A nanobody against an ASCH domain protein

The surface that the starting nanobody covered, on an ASCH domain-containing protein from a Clostridiales bacterium, was made of the end of a strand, a few loop residues and neighbouring helices. It mixed acidic, polar and hydrophobic side chains. Nothing here was measured, since both the structures and the outcomes were predicted by computer.

The target: MVHEMKLNDRAMDNISIGVKKFELRLFDEKRAKIKLNDYIIFKSLSESSRTLKVKVLGLLHYNSFEDLFNDVDYNLCGPADSLNAKLERLHNIYPINEELKYGILAIRIEPI

The starting nanobody: QVQLVESGGGLVQAGGSLRLSCAVSGRDISSGVIGWFRQAPGKEREFVAGIYWSSGRSYVADSAKGRFTISRDNAKNSVYLQMDSLKPEDTALYYCAARISVRPSGGTRGRIEWYWGQGTQVTVSS

Predicted structure:
Amino acid sequence: MVHEMKLNDRAMDNISIGVKKFELRLFDEKRAKIKLNDYIIFKSLSESSRTLKVKVLGLLHYNSFEDLFNDVDYNLCGPADSLNAKLERLHNIYPINEELKYGILAIRIEPI
Amino acid sequence: QVQLVESGGGLVQAGGSLRLSCAVSGRDISSGVIGWFRQAPGKEREFVAGIYWSSGRSYVADSAKGRFTISRDNAKNSVYLQMDSLKPEDTALYYCAARISVRPSGGTRGRIEWYWGQGTQVTVSS
Repeated sequence: MVHEMKLNDRAMDNISIGVKKFELRLFDEKRAKIKLNDYIIFKSLSESSRTLKVKVLGLLHYNSFEDLFNDVDYNLCGPADSLNAKLERLHNIYPINEELKYGILAIRIEPI
Repeated sequence: QVQLVESGGGLVQAGGSLRLSCAVSGRDISSGVIGWFRQAPGKEREFVAGIYWSSGRSYVADSAKGRFTISRDNAKNSVYLQMDSLKPEDTALYYCAARISVRPSGGTRGRIEWYWGQGTQVTVSS
């Protein structure tokens, strides 16, 4: 099955060069439909014609981003200067109340 | 089997203090996030504060920053909301909510669970 999602250009670049191995999302209703070996087409937030197709190799569920980073190197989720910087950026995107409401999905991906 | 029990609500004068408690019964918490929400009559439920269980790292909503402090006691499976400099606008039903893993897991590895308490009333009179 193929899923469509938006993604910023920096994250798309990092997936393409192999630095970013995991995409992080809230485990909402849309993300609950993703299965192993499905495909995702990322569409650029700034340029809708720019796309990147990836294969879903893993689906890891966590109660929080902090729990996730106890398991997974945060640099594999997109480079950051520190763990604290990574968490701060994520909480600006995903407030802690939504993190609490939905939980976290880490999607292990590989570009095609 | 996991239950969240809030306590410590009551009536207090403006400028006063209250300490809310949220006890998690049934099992020990191993990880996750626990938070406080509140709902005033006729308003939507809003986030107040949250704490990561493992690290104790915490976040407080802007409306309560500098006045409220969230903390936890791992040994008691409990989370606390210390509310100082209370205002009439803080009047609400306060809920504890948790997305936690527990021990023992009941035969499943760290099952992700979403729990709510029944709420405890806080009333701040002018």

Numbering ran sequentially along each chain, without an antibody scheme. At the start, the binder's CDR1 and framework lay against target I96 and L100, CDR2 reached E66, H91 and E99, and CDR3 met H61, N63 and the stretch from L100 to G103. Each round made one or more swaps in the template, the best design up to then, and was compared with it.

Round 1. Swapping R to K at position 99 and S to V at position 101, both in CDR3, sent computed binding far down. R99 had rested against target N63, L100, Y102 and G103 and hydrogen-bonded to the backbone of L100 and K101, while S101 had bonded to N63. The variant could not be placed reliably. Lysine offers fewer hydrogen-bond donors than arginine and valine has no hydroxyl, so either swap could have been responsible. Both were dropped.

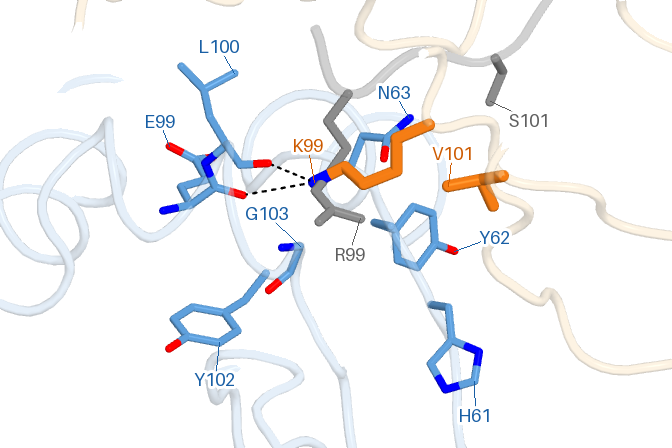
R to K at position 99 and S to V at position 101 near target N63, L100 and Y102, with old side chains gray, new ones orange and target residues blue. Only one of the repeated predictions is pictured each time, with dashes for its possible hydrogen bonds; the text goes by what most predictions agree on, which may be fewer bonds.

Round 2. The swap of R to Y at position 109, in CDR3, was predicted to be strongly deleterious. R109 had made no consistent contact with the target, yet with tyrosine the predicted binding mode became uncertain. The contacts did not explain this, and the template stayed as it was.

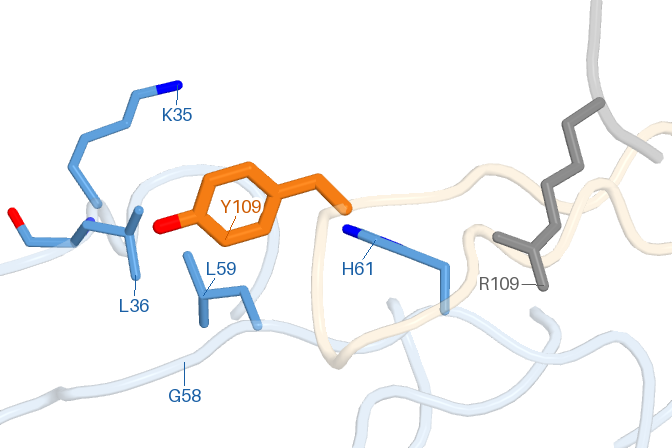
R to Y at position 109, laid onto the earlier pose, near target K35, L36, L59 and H61.

Round 3. In CDR2, S to T at position 55 was predicted to be neutral. Serine had hydrogen-bonded to target E66, whereas threonine only grazed it, and the binder's Y52 also lost contact with E66. That hydrogen bond was apparently dispensable, but with no gain the swap was not kept.

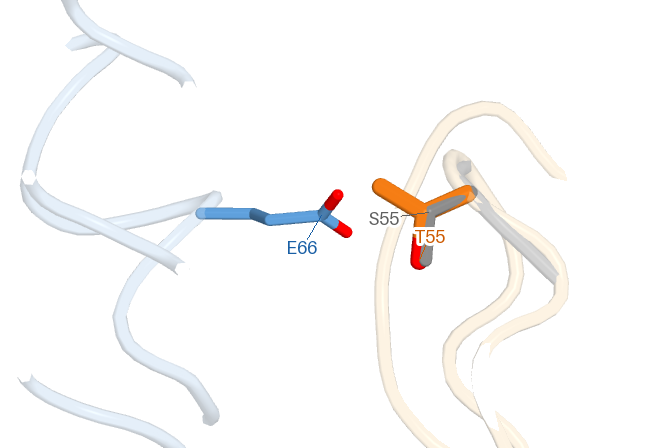
S to T at position 55 beside target E66, with the old binder laid onto the new pose.

Round 4. With Y to F at position 52, in CDR2, computed binding went up. Tyrosine had touched target S64, E66, H91, I96 and E99, hydrogen-bonding to H91 and E99. Phenylalanine, lacking the hydroxyl, sat against S64, I96, E99 and L100, and the pose shifted. The binder's S31 gained a backbone hydrogen bond to N63 and contact with D67, V33 traded I96 for N63, and framework F37 and F47 let go of L100 and N97, respectively. A nonpolar ring may have settled more easily beside I96 and L100. This became the template.

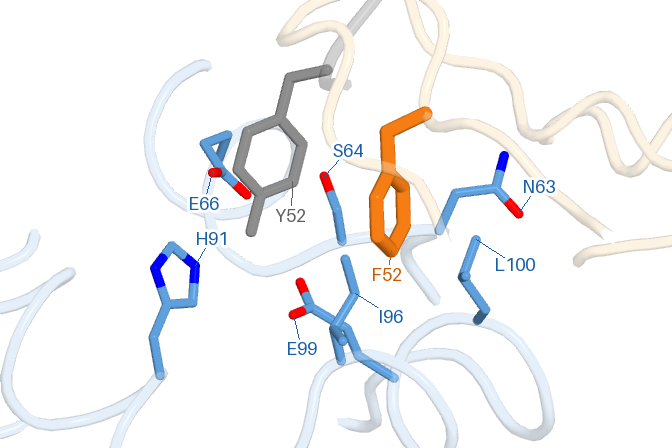
Y to F at position 52 among target S64, H91, I96, E99 and L100.

Round 5. Changing S to N at position 54, in CDR2, left computed binding about level. Serine had only brushed target D67, while the longer asparagine hydrogen-bonded to it, and the binder's R103 gained contact with Y62. An exposed hydrogen bond competes with water, which may be why it added nothing. The template was unchanged.

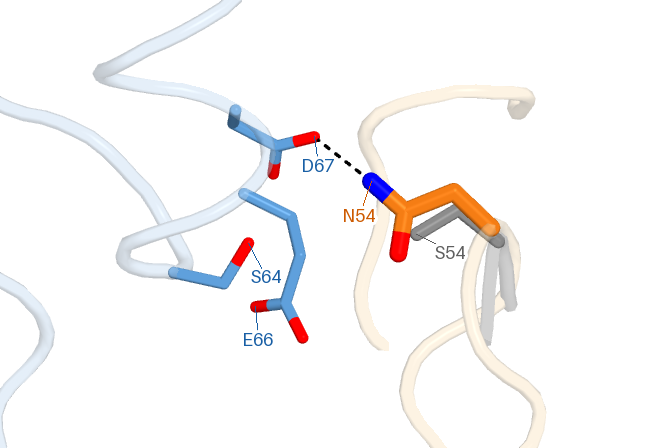
S to N at position 54 near target S64, E66 and D67.

Round 6. The variant with R to A at position 99 underperformed badly in silico. In the template, this CDR3 arginine hydrogen-bonded to target N63 and to the backbone of N63, E99, L100 and K101. Alanine's methyl group can make no such bonds, and no dependable pose emerged. Arginine, which looked like an anchor, stayed.

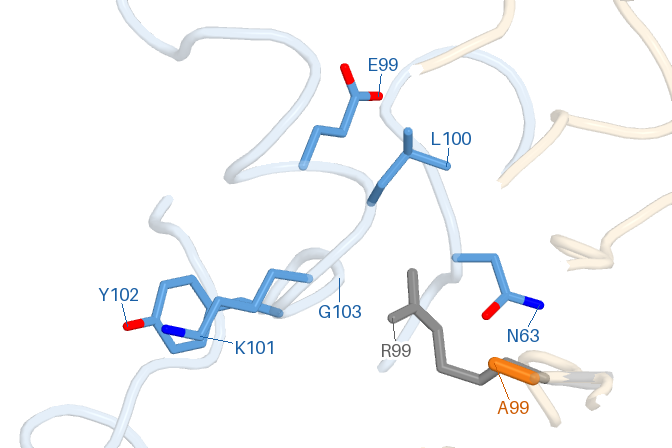
R to A at position 99, laid onto the earlier pose, facing target N63, E99, L100 and K101.

Round 7. Computed binding fell sharply after a swap of V to L at position 33, in CDR1. Valine had nestled against target N63 and L100, but the leucine variant found no convincing placement. Both side chains are hydrophobic, so the likely trouble was shape, with a longer one crowding a tight spot. Valine was retained.

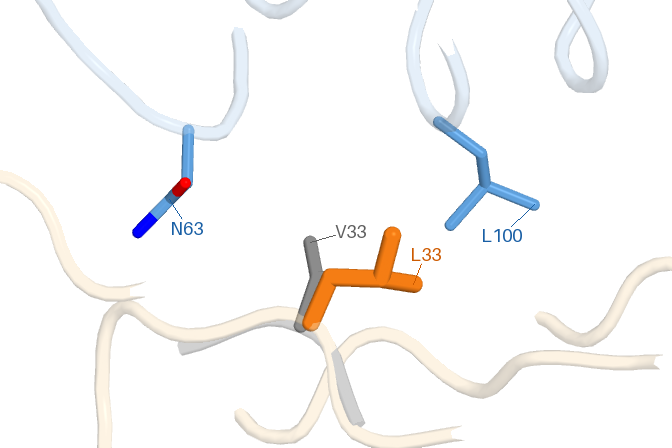
V to L at position 33, laid onto the earlier pose, beside target N63 and L100.

Round 8. The swap of S to T at position 58, in CDR2, was predicted to be harmful. Serine had lightly touched target I96 and L100, and threonine skimmed only I96. Elsewhere, the binder's F47 gained contact with L100, S54 with D67 and S55 with E66. These changes gave no clear reason for the decline, and the swap was discarded.

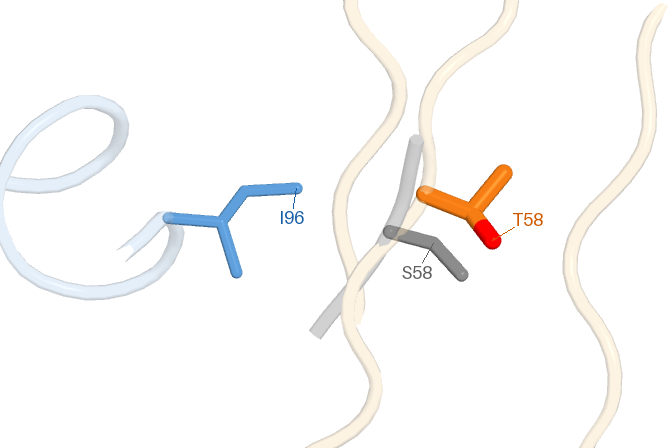
S to T at position 58 next to target I96.

Round 9. A swap of I to L at position 112, in CDR3, outperformed the template in silico by a wide margin. Isoleucine had leaned on target H61, while leucine reached Y62 and N63 as well. The binder's S54 gained a hydrogen bond to D67, and R99 lost its bond to the backbone of N63. Leucine is the same size as isoleucine but branches farther from the backbone, which probably suited this strand better. The new template carried F52 and L112.

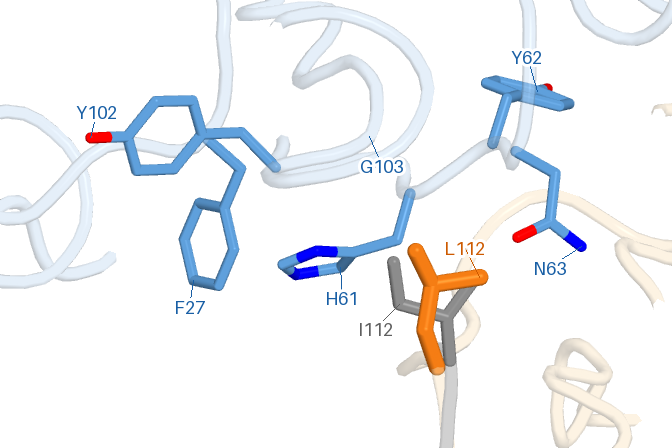
I to L at position 112 against target H61, Y62 and N63.

Round 10. In CDR1, S to T at position 31 was predicted to be harmless, though no improvement. Both residues touched target D67 and hydrogen-bonded to N63 through their own backbone. Such a bond does not need a particular side chain, which probably made the extra methyl group easy to accept. The template kept serine.

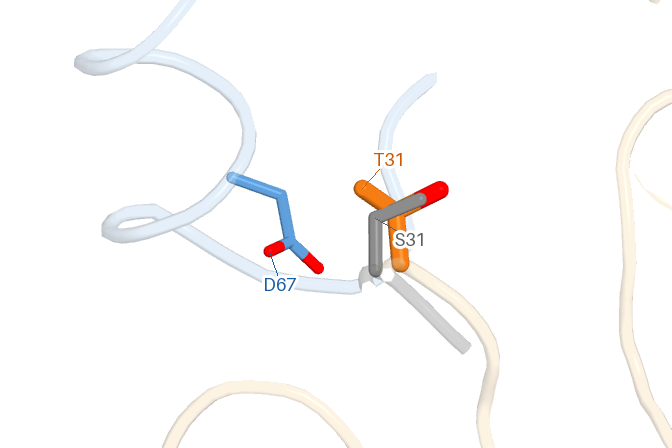
S to T at position 31 beside target D67.

Round 11. Together, G to A at position 32, in CDR1, and S to V at position 101, in CDR3, were predicted to be beneficial. Position 32 stayed in faint contact with target N63, and V101 brushed Y62 in addition to the H61 and N63 that serine had skimmed. The binder's S55 gained contact with E66, while L112 lost Y62 and N63. Both swaps restrict backbone freedom and might have steadied the loops, but neither could be credited alone. Both entered the template. Valine's acceptance here pointed suspicion at the lysine in round 1, although that template had been different.

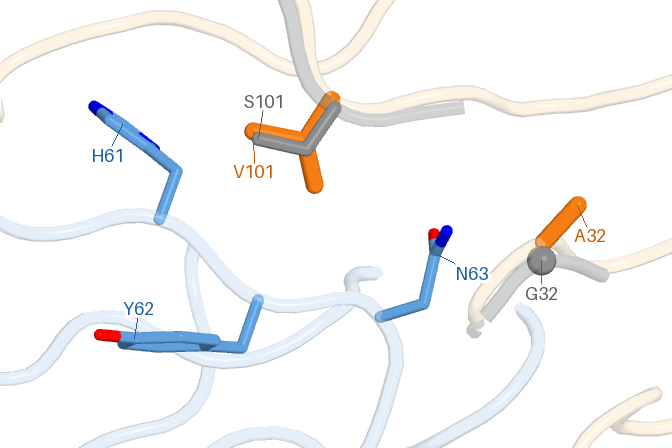
G to A at position 32 and S to V at position 101 near target H61, Y62 and N63.

Round 12. Swapping R to N at position 99 was predicted to be highly deleterious. Asparagine preserved the hydrogen bond from the binder's backbone to target N63, but lost arginine's side-chain bonds to N63 and to the backbone of E99, L100 and K101. A new salt bridge between the binder's R103 and target D71 did not compensate. Taken with the alanine and lysine variants, this suggested that the site needed both arginine's reach and its broad, hydrogen-donating tip. R99 remained.

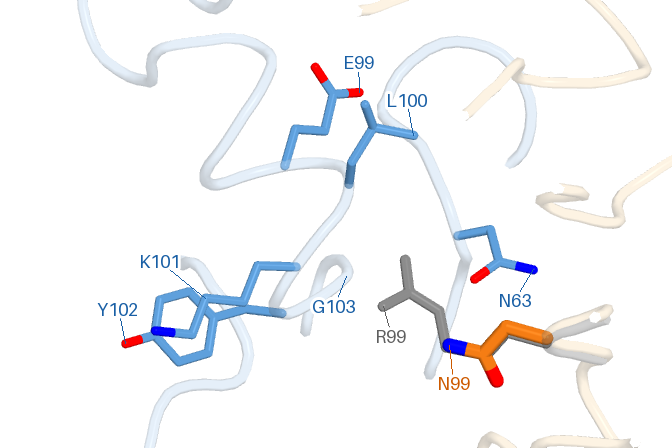
R to N at position 99 facing target N63, E99, L100 and K101.

Round 13. Computed binding hardly moved with R to E at position 103, in CDR3. Arginine had only skirted target H61 and Y62, and glutamate made no lasting contact. The binder's R109 gained a backbone-to-backbone hydrogen bond with L59, and L112 regained Y62. Tolerance of a charge reversal suggested a peripheral position. The swap was not carried forward.

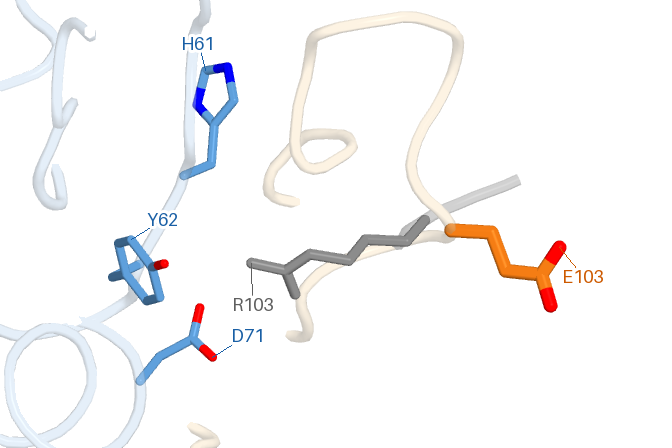
R to E at position 103 near target H61, Y62 and D71.

Round 14. The CDR3 pair of I to L at position 100 and L to A at position 112 underperformed severely in silico. Position 100 only grazed target N63 either way, but A112 scarcely reached the H61 that leucine had rested on. The binder's F52 lost N63, while V101 gained H61 and R109 met target F27 and the backbone of target A32. Lost bulk at 112 was a plausible cause, but the swaps were not separated, and both were rejected.

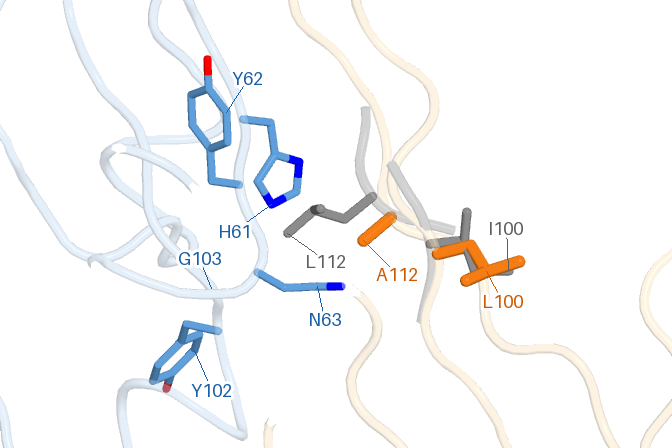
I to L at position 100 and L to A at position 112 near target H61, Y62 and N63.

Round 15. In CDR2, R to K at position 57 drove computed binding steeply down. Arginine had formed salt bridges with target E66 and E99, hydrogen-bonded to H91, and lain against H91 and I96. Lysine held only E66 and I96. The binder's F52 also lost N63 and S55 lost E66, though V101 gained Y62. Positive charge alone was apparently insufficient, as lysine's compact tip could not span the same partners. The template kept arginine.

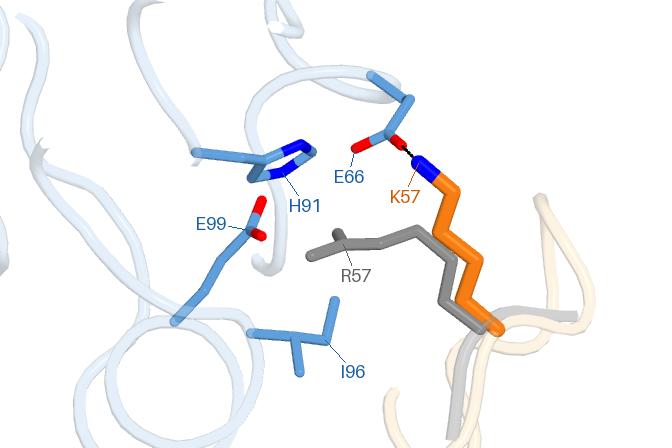
R to K at position 57 among target E66, H91, I96 and E99.

Round 16. The swap of F to S at position 52 was predicted to be very harmful. Phenylalanine had filled the space bounded by target N63, S64, I96, E99 and L100, and with serine the complex could not be modelled with confidence. Together with round 4, this suggested a need for a large ring, preferably without a hydroxyl. Phenylalanine stayed.

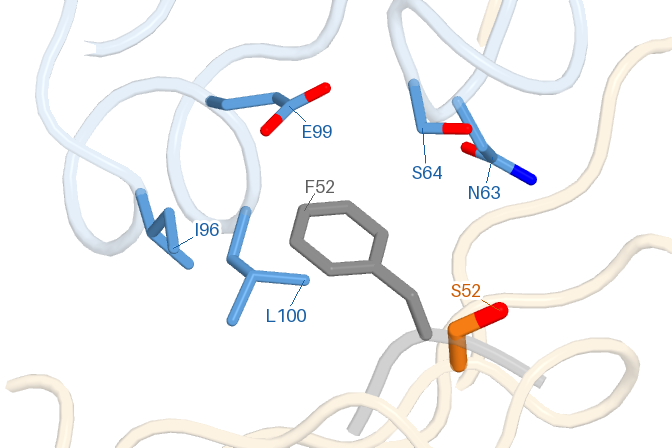
F to S at position 52 among target N63, S64, I96, E99 and L100.

The best design was the template from round 11, carrying G to A at position 32, Y to F at position 52, S to V at position 101 and I to L at position 112. It far outperformed the starting nanobody in silico, and its interface was predicted with confidence.

Its sequence: QVQLVESGGGLVQAGGSLRLSCAVSGRDISSAVIGWFRQAPGKEREFVAGIFWSSGRSYVADSAKGRFTISRDNAKNSVYLQMDSLKPEDTALYYCAARIVVRPSGGTRGRLEWYWGQGTQVTVSS

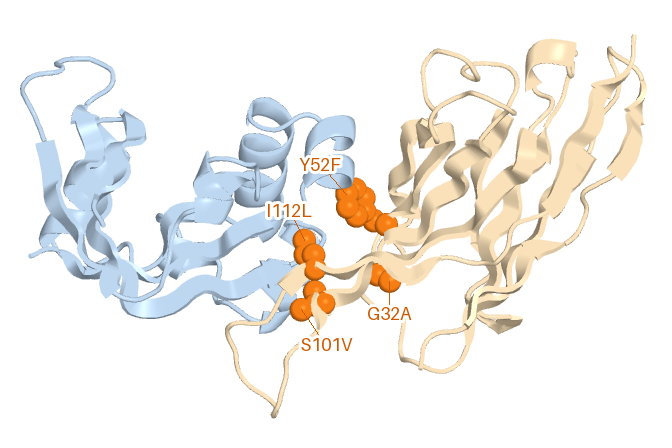
The whole final complex, with the target pale blue, the binder pale orange and the side chains that differ from the start as orange spheres.

For this target, the predictions favored arginine at binder position 99, bonding to target N63 and the backbone from E99 to K101, and arginine at 57, bridging E66 and E99 beside H91. They favored hydrophobic side chains of the proper shape: phenylalanine at 52 against I96 and L100, compact valine at 33 against N63 and L100, and leucine at 112 against H61. A32 and V101 were favored as a pair, while the swaps tried at 31, 54, 55 and 103 made little difference. The predictions argued against replacing either anchoring arginine, even with lysine, against a small side chain at 52 or a longer one at 33, and against pairing L100 with A112 in the binder. They also disfavored threonine at 58 and tyrosine at 109, for reasons the contacts left open.